How can an antibody hold a surface where acidic side chains, exposed backbone and hydrophobic patches lie side by side? Covering the patches displaces water, but polar groups buried along with them need new partners. That was the problem posed by this site on an Lrp/AsnC family transcriptional regulator from Sinirhodobacter.

The target sequence was: MRCVFVQFRCQPGKTYEVADAIYEREVVSELYSTSGDFDLIAKVYVPDEADVGHFLNETLFDIPGIARTLTTMTFRAF

The starting antibody Fv was: VH: EVQLVESGGGLVQPGGSLRLSCAASGFIYDIYSMSWVRQAPGKGLEWVATINNLRGRTYYLDSVKGRFTISRDSSKNTLYLQMNSLRAEDTAVYYCAPSRWYAIYYWGQGTLVTVSS VL: DIQMTQSPSSLSASVGDRVTITCKASQNIRAYVAWYQQKPGKAPKTLIYLASYLHTGVPSRFSGSGSGTDFTLTISSLQPEDFATYFCLQGYDYPYTFGQGTKVEIK

The two are predicted to dock like this:
């Protein structure tokens, strides 16, 4: 499994609805509200054989109320 | 190596109760939703209940809702199914079934529940 | 509830045959299909998840395909250990539902 972090900027007033939908997806391991340019951050495990972009589009990015996202790839845990 | 050891099955009269347990090891317990799947003798597979890994939301097959309670203890890597008001149609092998990526990902060996008078 | 209809219900095949099992969903479920193998008296074993990804340790003769409503499990060259019952599962929405199973028997 590869670990990636996905930050979500939500449309105005939609953050709780988006978070609730994310909780129902069986790809997210942790989800937090954040300050700054984004509203949410998720820890996501992706199958090793998957294209990360396609996997996220298929499993997460179809949720209504997402304005933009930022995906951070990880290489090493300390 | 992944290990899922179910226990708590047995013979019980209709209207009785049983509590199933599943001890899990060999994988990161907290990233999986946990499910119970059952199989009546000679029949297909039937999903029973899931407890979500995030906020612990629970989901139930309609025919068991109100009678069965799924729970998990992450400090012990253990899944439970409390089964009350048991009926003959609940007779099955019950599998501990961690799920991820919209699938049952691992399977235990099962524990037999027999409900008969 | 989402119905999963498998076909065929059973089939007879010889070692070395190409075997195809299909599963049809009553609505669009994207790629949220898994496939399982079960031998008599044993727990199911996960073969395929997300329609096409092989579970760890599954031989490459197994493959899965499909999206939307129509899904296929293929065994490219049947081996003696592949005689079993196969199930599909949709994980798109609760309640999760299995197909009724396909029994693969030796000819």
């Amino acid at each position: 499994m590869r670990c990636v972090f996905v930050q979500f900027r939500c449309q105005p007033g939609k953050t709780y609805e988006v978070a609730d939908a994310i909780y129902e997806r069986e790809v997210v391991s942790e989800l937090y509200s954040t300050s700054g340019d984004f509203d949410l951050i998720a820890k996501v495990y992706v199958p090793d054989e998957a294209d990360v972009g396609h996997f996220l589009n298929e499993t997460l990015f179809d949720i209504p109320g997402i304005a933009r996202t930022l995906t951070t790839m990880t290489f090493r845990a300390f | 190596e992944v290990q899922l050891v179910e226990s708590g099955g047995g013979l019980v009269q209709p209207g009785g109760s049983l509590r199933l347990s599943c001890a899990a090891s060999g994988f990161i317990y907290d990233i999986y939703s946990m499910s119970w799947v059952r199989q009546a003798p000679g029949k297909g597979l039937e999903w029973v209940a899931t407890i979500n890994n995030l906020r612990g939301r629970t989901y139930y097959l309609d025919s068991v809702k109100g009678r069965f309670t799924i729970s998990r203890d992450s400090s012990k890597n253990t899944l439970y199914l409390q089964m009350n008001s048991l009926r003959a149609e609940d007779t099955a092998v019950y599998y501990c079934a961690p799920s991820r990526w919209y699938a049952i990902y691992y399977w235990g060996q099962g524990t037999l529940v027999t409900v008969s008078s | 509830d989402i119905q999963m209809t498998q076909s065929p219900s059973s089939l007879s095949a010889s070692v070395g045959d190409r075997v195809t099992i299909t599963c049809k969903a009553s609505q669009n479920i994207r790629a949220y299909v898994a496939w399982y193998q079960q031998k008599p008296g044993k727990a199911p074993k996960t073969l395929i998840y997300l329609a096409s990804y092989l579970h760890t340790g599954v031989p490459s003769r197994f493959s899965g395909s499909g999206s939307g409503t129509d899904f296929t499990l293929t065994i490219s060259s049947l081996q003696p250990e592949d005689f079993a019952t196969y199930f599909c599962l949709q994980g798109y929405d609760y309640p999760y539902t299995f197909g009724q199973g396909t029994k693969v028997e030796i000819k």

All structures and effects on binding here were computed, not measured. Numbering is sequential along each chain. Antibody residues are marked heavy or light, and unmarked residues belong to the target.

## Variant 1: heavy S33R and L54N

Heavy S33R in CDR-H1 and heavy L54N in CDR-H2 together left the ranking about level. The arginine hydrogen-bonded to the backbone of target Y23, E24 and R25, where serine had only grazed E26. The asparagine kept leucine's contact with Y23 but lost V28 and S29. Gains may have offset losses, and the starting design remained the current lead.

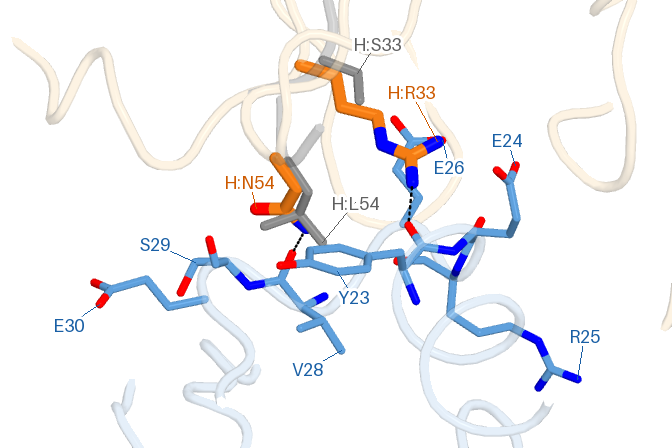
Heavy S33R and L54N are shown near target Y23 to E26, V28 and S29, with old side chains gray, new ones orange and target residues blue. These views use one predicted model apiece and draw its polar contacts as dashes; the text follows the consensus of the predictions, so the two can differ.

## Variant 2: light R30K

Light R30K, in CDR-L1, made little predicted difference and was not kept. Lysine preserved the salt bridge to target D62, lost arginine's bonds to E58 and sat near the positive R25. These contacts did not explain the tolerance.

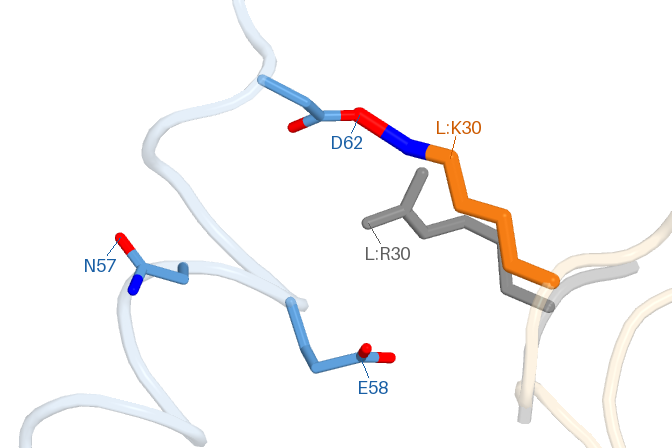
Light R30K is shown with target N57, E58 and D62.

## Variant 3: light Y96R

Light Y96R, in CDR-L3, was predicted to strengthen binding and gave a new current lead. Tyrosine's hydrogen bond to target E26 became a salt bridge, suggesting that this carboxylate preferred a charged partner to a neutral donor.

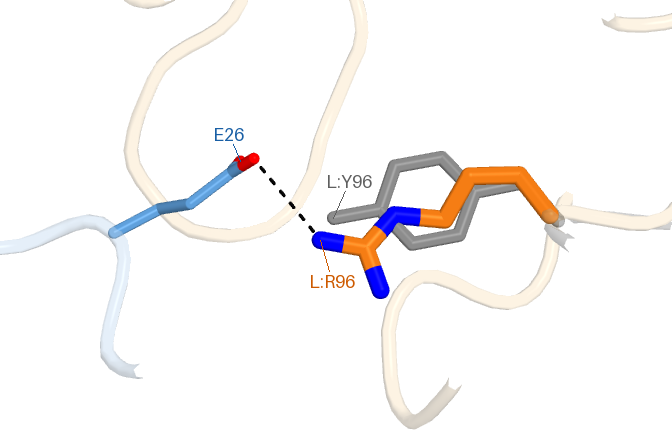
Light Y96R appears beside target E26.

## Variant 4: light Y32R

Light Y32R, in CDR-L1, ranked higher and was carried forward. Like tyrosine, arginine hydrogen-bonded to the backbone of target E58, but it added salt bridges to E58 and D62. Neighboring light R30 and A31 also gained hydrogen bonds. Together these gains apparently outweighed repulsion from nearby target R25.

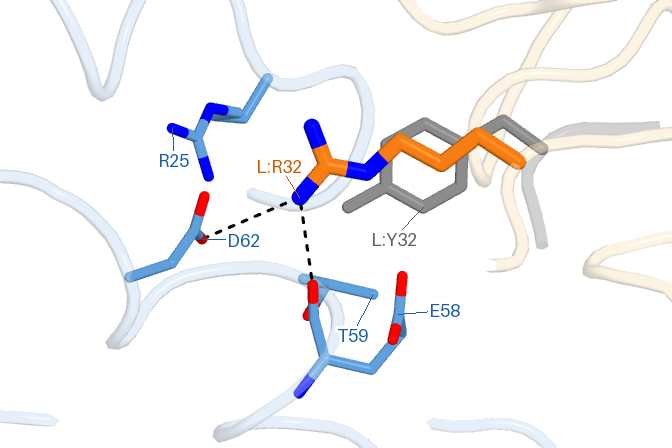
Light Y32R is drawn among target R25, E58, T59 and D62.

## Variant 5: light Y49W

The framework change light Y49W underperformed in silico and was dropped. Tryptophan lay against target P47, E49 and F55, but gave up tyrosine's hydrogen bond to E49. The broader ring probably could not repay that polar loss.

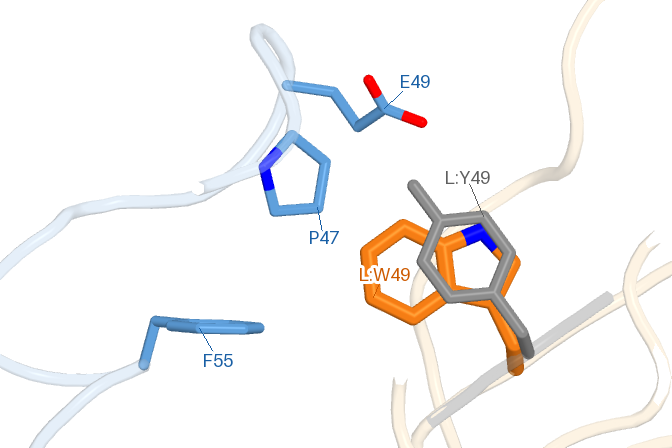
Light Y49W is shown with target P47, E49 and F55.

## Variant 6: heavy Y102F

Heavy Y102F, in CDR-H3, ranked about even with the current lead, which stayed. Phenylalanine still rested on target R25, V27 and T59, though the hydrogen bond to the T59 backbone disappeared. The hydroxyl thus seemed to contribute little.

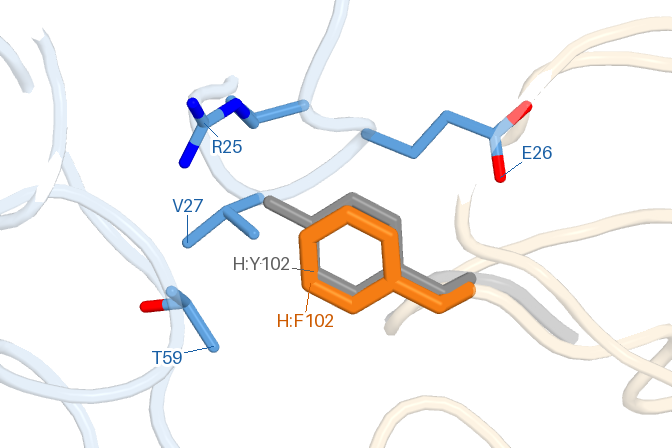
Heavy Y102F appears with target R25, E26, V27 and T59.

## Variant 7: light R32M

Light R32M was disfavored by the calculation and set aside. Methionine only brushed target E58 and T59, without arginine's salt bridges or backbone hydrogen bond. A long, flexible side chain was apparently not enough.

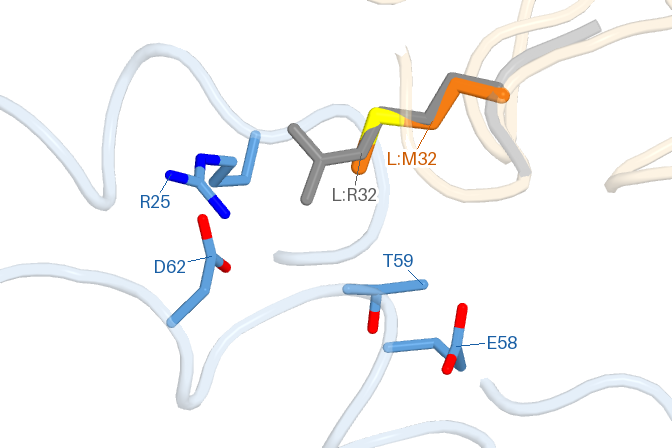
Light R32M is shown near target R25, E58, T59 and D62.

## Variant 8: light R32E

With light R32E, the design ranked far lower, so arginine stayed. Glutamate found no lasting contact, and neighboring light R30 lost its bonds to target N57 and E58. Placing an acid near E58 and D62 probably turned attraction into repulsion.

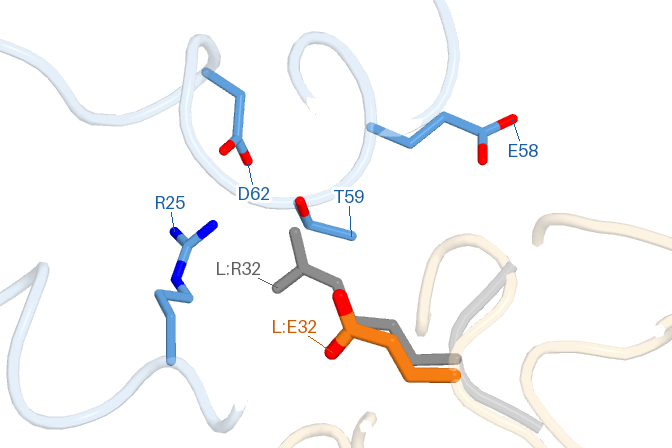
Light R32E is drawn with target R25, E58, T59 and D62.

## Variant 9: heavy Y59H and R100L

Heavy Y59H in CDR-H2, paired with heavy R100L in CDR-H3, outperformed the current lead in silico, and both changes were kept. Histidine hydrogen-bonded to target E24, which tyrosine had scarcely reached in the preceding lead. Leucine merely skimmed M1 and E26, surrendering arginine's hydrogen bond to the V27 backbone and its contact with Y45. The histidine bond may have helped, but neither change was tested alone.

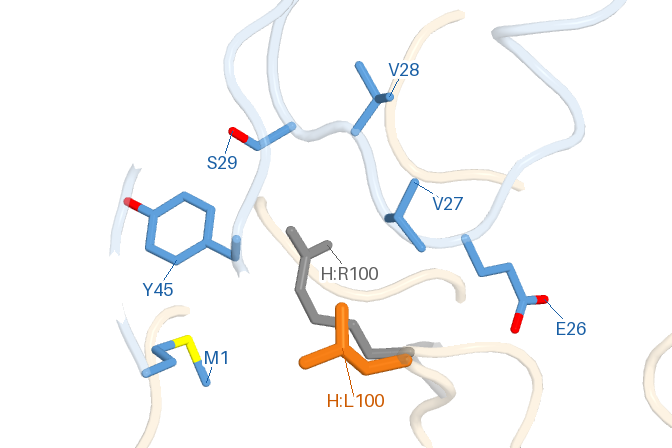
Heavy R100L is shown near target M1, E26, V27 and Y45.

## Variant 10: light R32S

Light R32S was predicted to weaken binding and was not adopted. Serine made no steady contact, the salt bridges to target E58 and D62 vanished, and light A31 let go of E58. A short, neutral side chain presumably lacked both reach and charge.

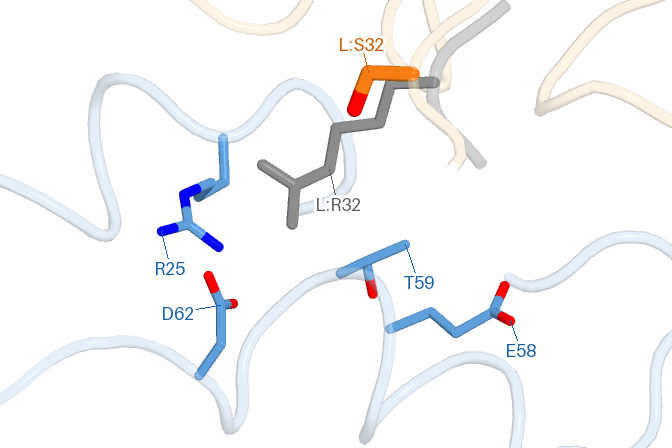
Light R32S appears with target R25, E58, T59 and D62.

## Variant 11: heavy N53W and W101N

Heavy N53W in CDR-H2 and heavy W101N in CDR-H3 were, as a pair, strongly disfavored by the calculation and discarded. Heavy W101 had spread across target M1, V27, Y45, V46, P47 and F55. Asparagine retained only the F55 contact and a backbone hydrogen bond with E26. Meanwhile, heavy position 53 lost its hydrogen bond to the V28 backbone. Uncovering the hydrophobic patch was a plausible cause, though the two effects could not be separated.

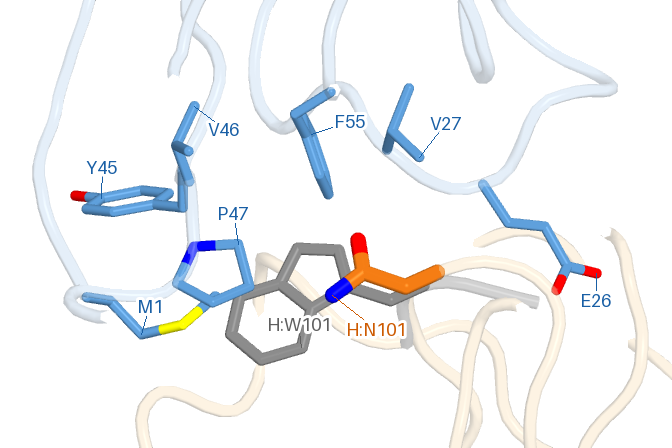
Heavy W101N is drawn among target M1, E26, V27, Y45, V46, P47 and F55.

## Variant 12: heavy A103P

Heavy A103P, in CDR-H3, ranked much lower and was dropped. Alanine had hardly touched target E26, and proline made no stable contact, so direct interactions explained little. Proline's constrained backbone may have reshaped the loop, since heavy W101 lost target M1 and gained E58.

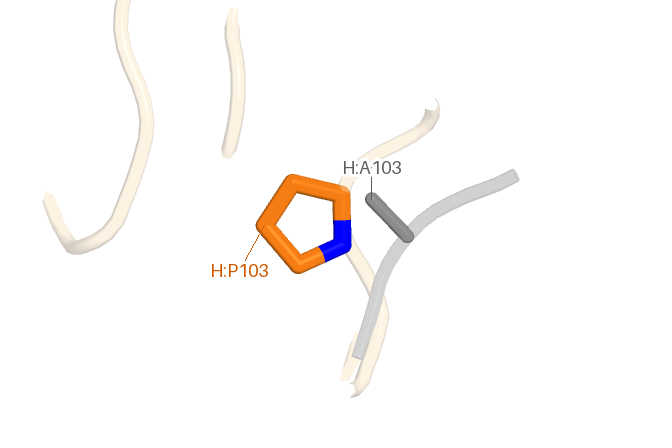
Heavy A103P is shown with no target residue close enough to draw.

## Variant 13: light L54P

Light L54P, in CDR-L2, left predicted binding essentially unchanged, and the current lead stood. Leucine and proline each only grazed target E49, although light Y53 lost contact with P47. This peripheral position seemed able to accommodate proline.

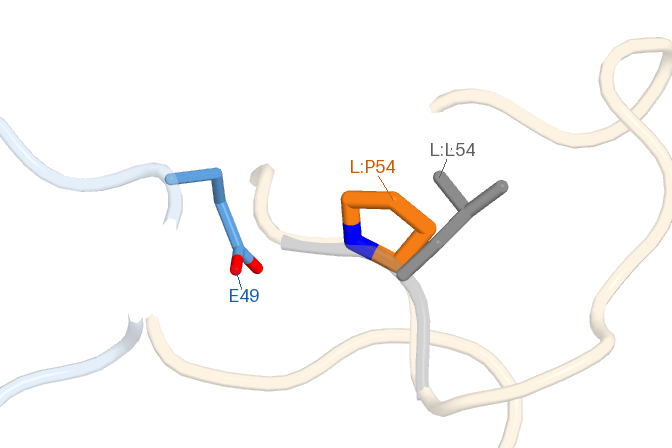
Light L54P appears near target E49.

## Variant 14: heavy W101Y and light R32Y

Combining heavy W101Y with light R32Y lowered the ranking, and neither was kept. The heavy-chain tyrosine preserved tryptophan's hydrogen bonds and much of its packing, but missed target M1 and V46. The light-chain tyrosine held the E58 backbone without arginine's salt bridges. Either loss could have mattered.

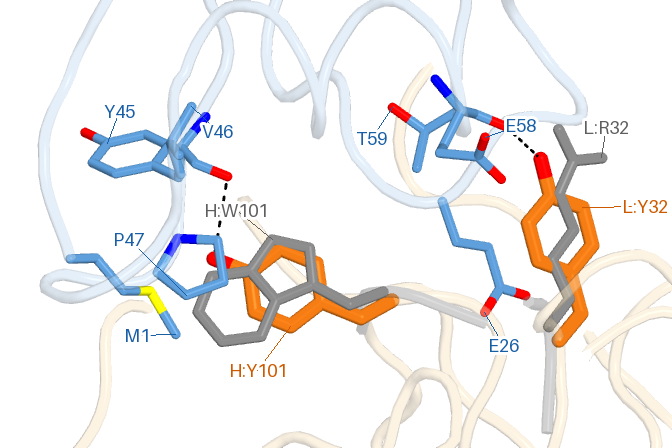
Heavy W101Y and light R32Y are shown with target M1, E26, Y45, V46, P47, E58 and T59.

## Variant 15: light R32Y

Light R32Y alone underperformed in silico, leaving the current lead in place. Again the backbone hydrogen bond survived while the salt bridges to target E58 and D62 did not, pointing to charge as arginine's advantage. This reversion could have accounted for the previous result, so the effect of heavy W101Y remained unresolved.

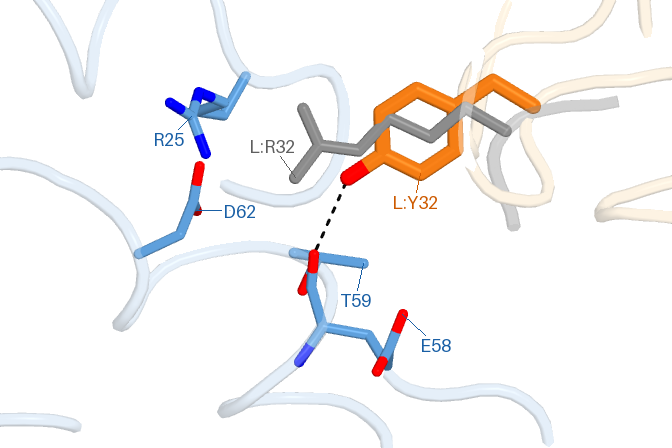
Light R32Y is drawn near target R25, E58, T59 and D62.

## Variant 16: heavy S99T

Heavy S99T, in CDR-H3, was neither favored nor disfavored by the calculation and was not retained. Both side chains made only glancing contact with target E26, so the added methyl group apparently had little to act on.

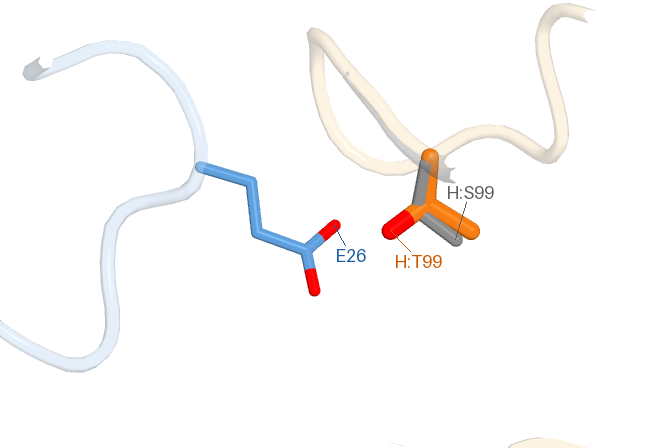
Heavy S99T appears beside target E26.

## Variant 17: heavy Y102K

Heavy Y102K was predicted to weaken binding greatly and was rejected. Lysine stayed against target R25 and hydrogen-bonded to the E24 backbone, but lost tyrosine's contacts with E26, V27 and T59. Since phenylalanine had been tolerated, the missing aromatic packing was the likely cause.

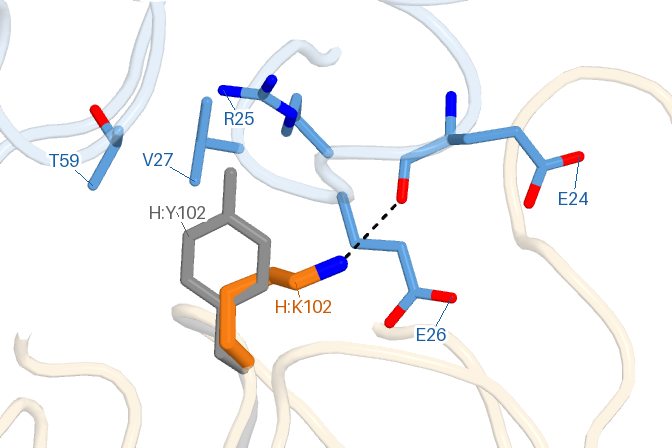
Heavy Y102K is shown with target E24, R25, E26, V27 and T59.

## What the predictions favored

The best design was variant 9, which carried light Y96R, light Y32R, heavy Y59H and heavy R100L. It ranked far higher than the start, and its interface was predicted with confidence.

Its sequence was: VH: EVQLVESGGGLVQPGGSLRLSCAASGFIYDIYSMSWVRQAPGKGLEWVATINNLRGRTHYLDSVKGRFTISRDSSKNTLYLQMNSLRAEDTAVYYCAPSLWYAIYYWGQGTLVTVSS VL: DIQMTQSPSSLSASVGDRVTITCKASQNIRARVAWYQQKPGKAPKTLIYLASYLHTGVPSRFSGSGSGTDFTLTISSLQPEDFATYFCLQGYDYPRTFGQGTKVEIK

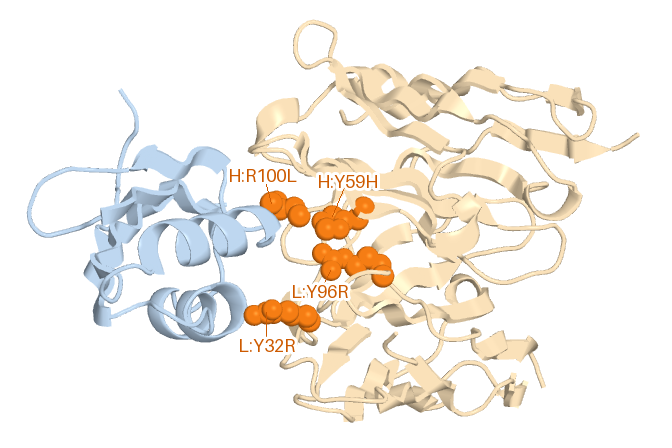
The whole final complex is shown with the target pale blue, the antibody pale orange and side chains that differ from the start as orange spheres.

The predictions favored positive charge at particular acids: arginine at light 96 for target E26, and at light 32 for E58 and D62. Light 30 accepted either arginine or lysine. Heavy R57 also paired with D20 and E24, though it was never varied.

The hydrophobic surface appeared to call for rings. Tryptophan at heavy 101 covered the patch around target V27, P47 and F55, although its contribution was never isolated, and heavy 102 took tyrosine or phenylalanine against V27 and T59. Tyrosine at light 49 combined packing with a hydrogen bond to target E49. Histidine at heavy 59 and leucine at heavy 100 were favored as a pair.

The calculation argued against neutral and especially acidic replacements at light 32, tryptophan at light 49, lysine at heavy 102, proline at heavy 103, and heavy N53W combined with W101N. Overall, it favored a binder that met the target's carboxylates with well-placed arginines while keeping the aromatic center of CDR-H3 intact.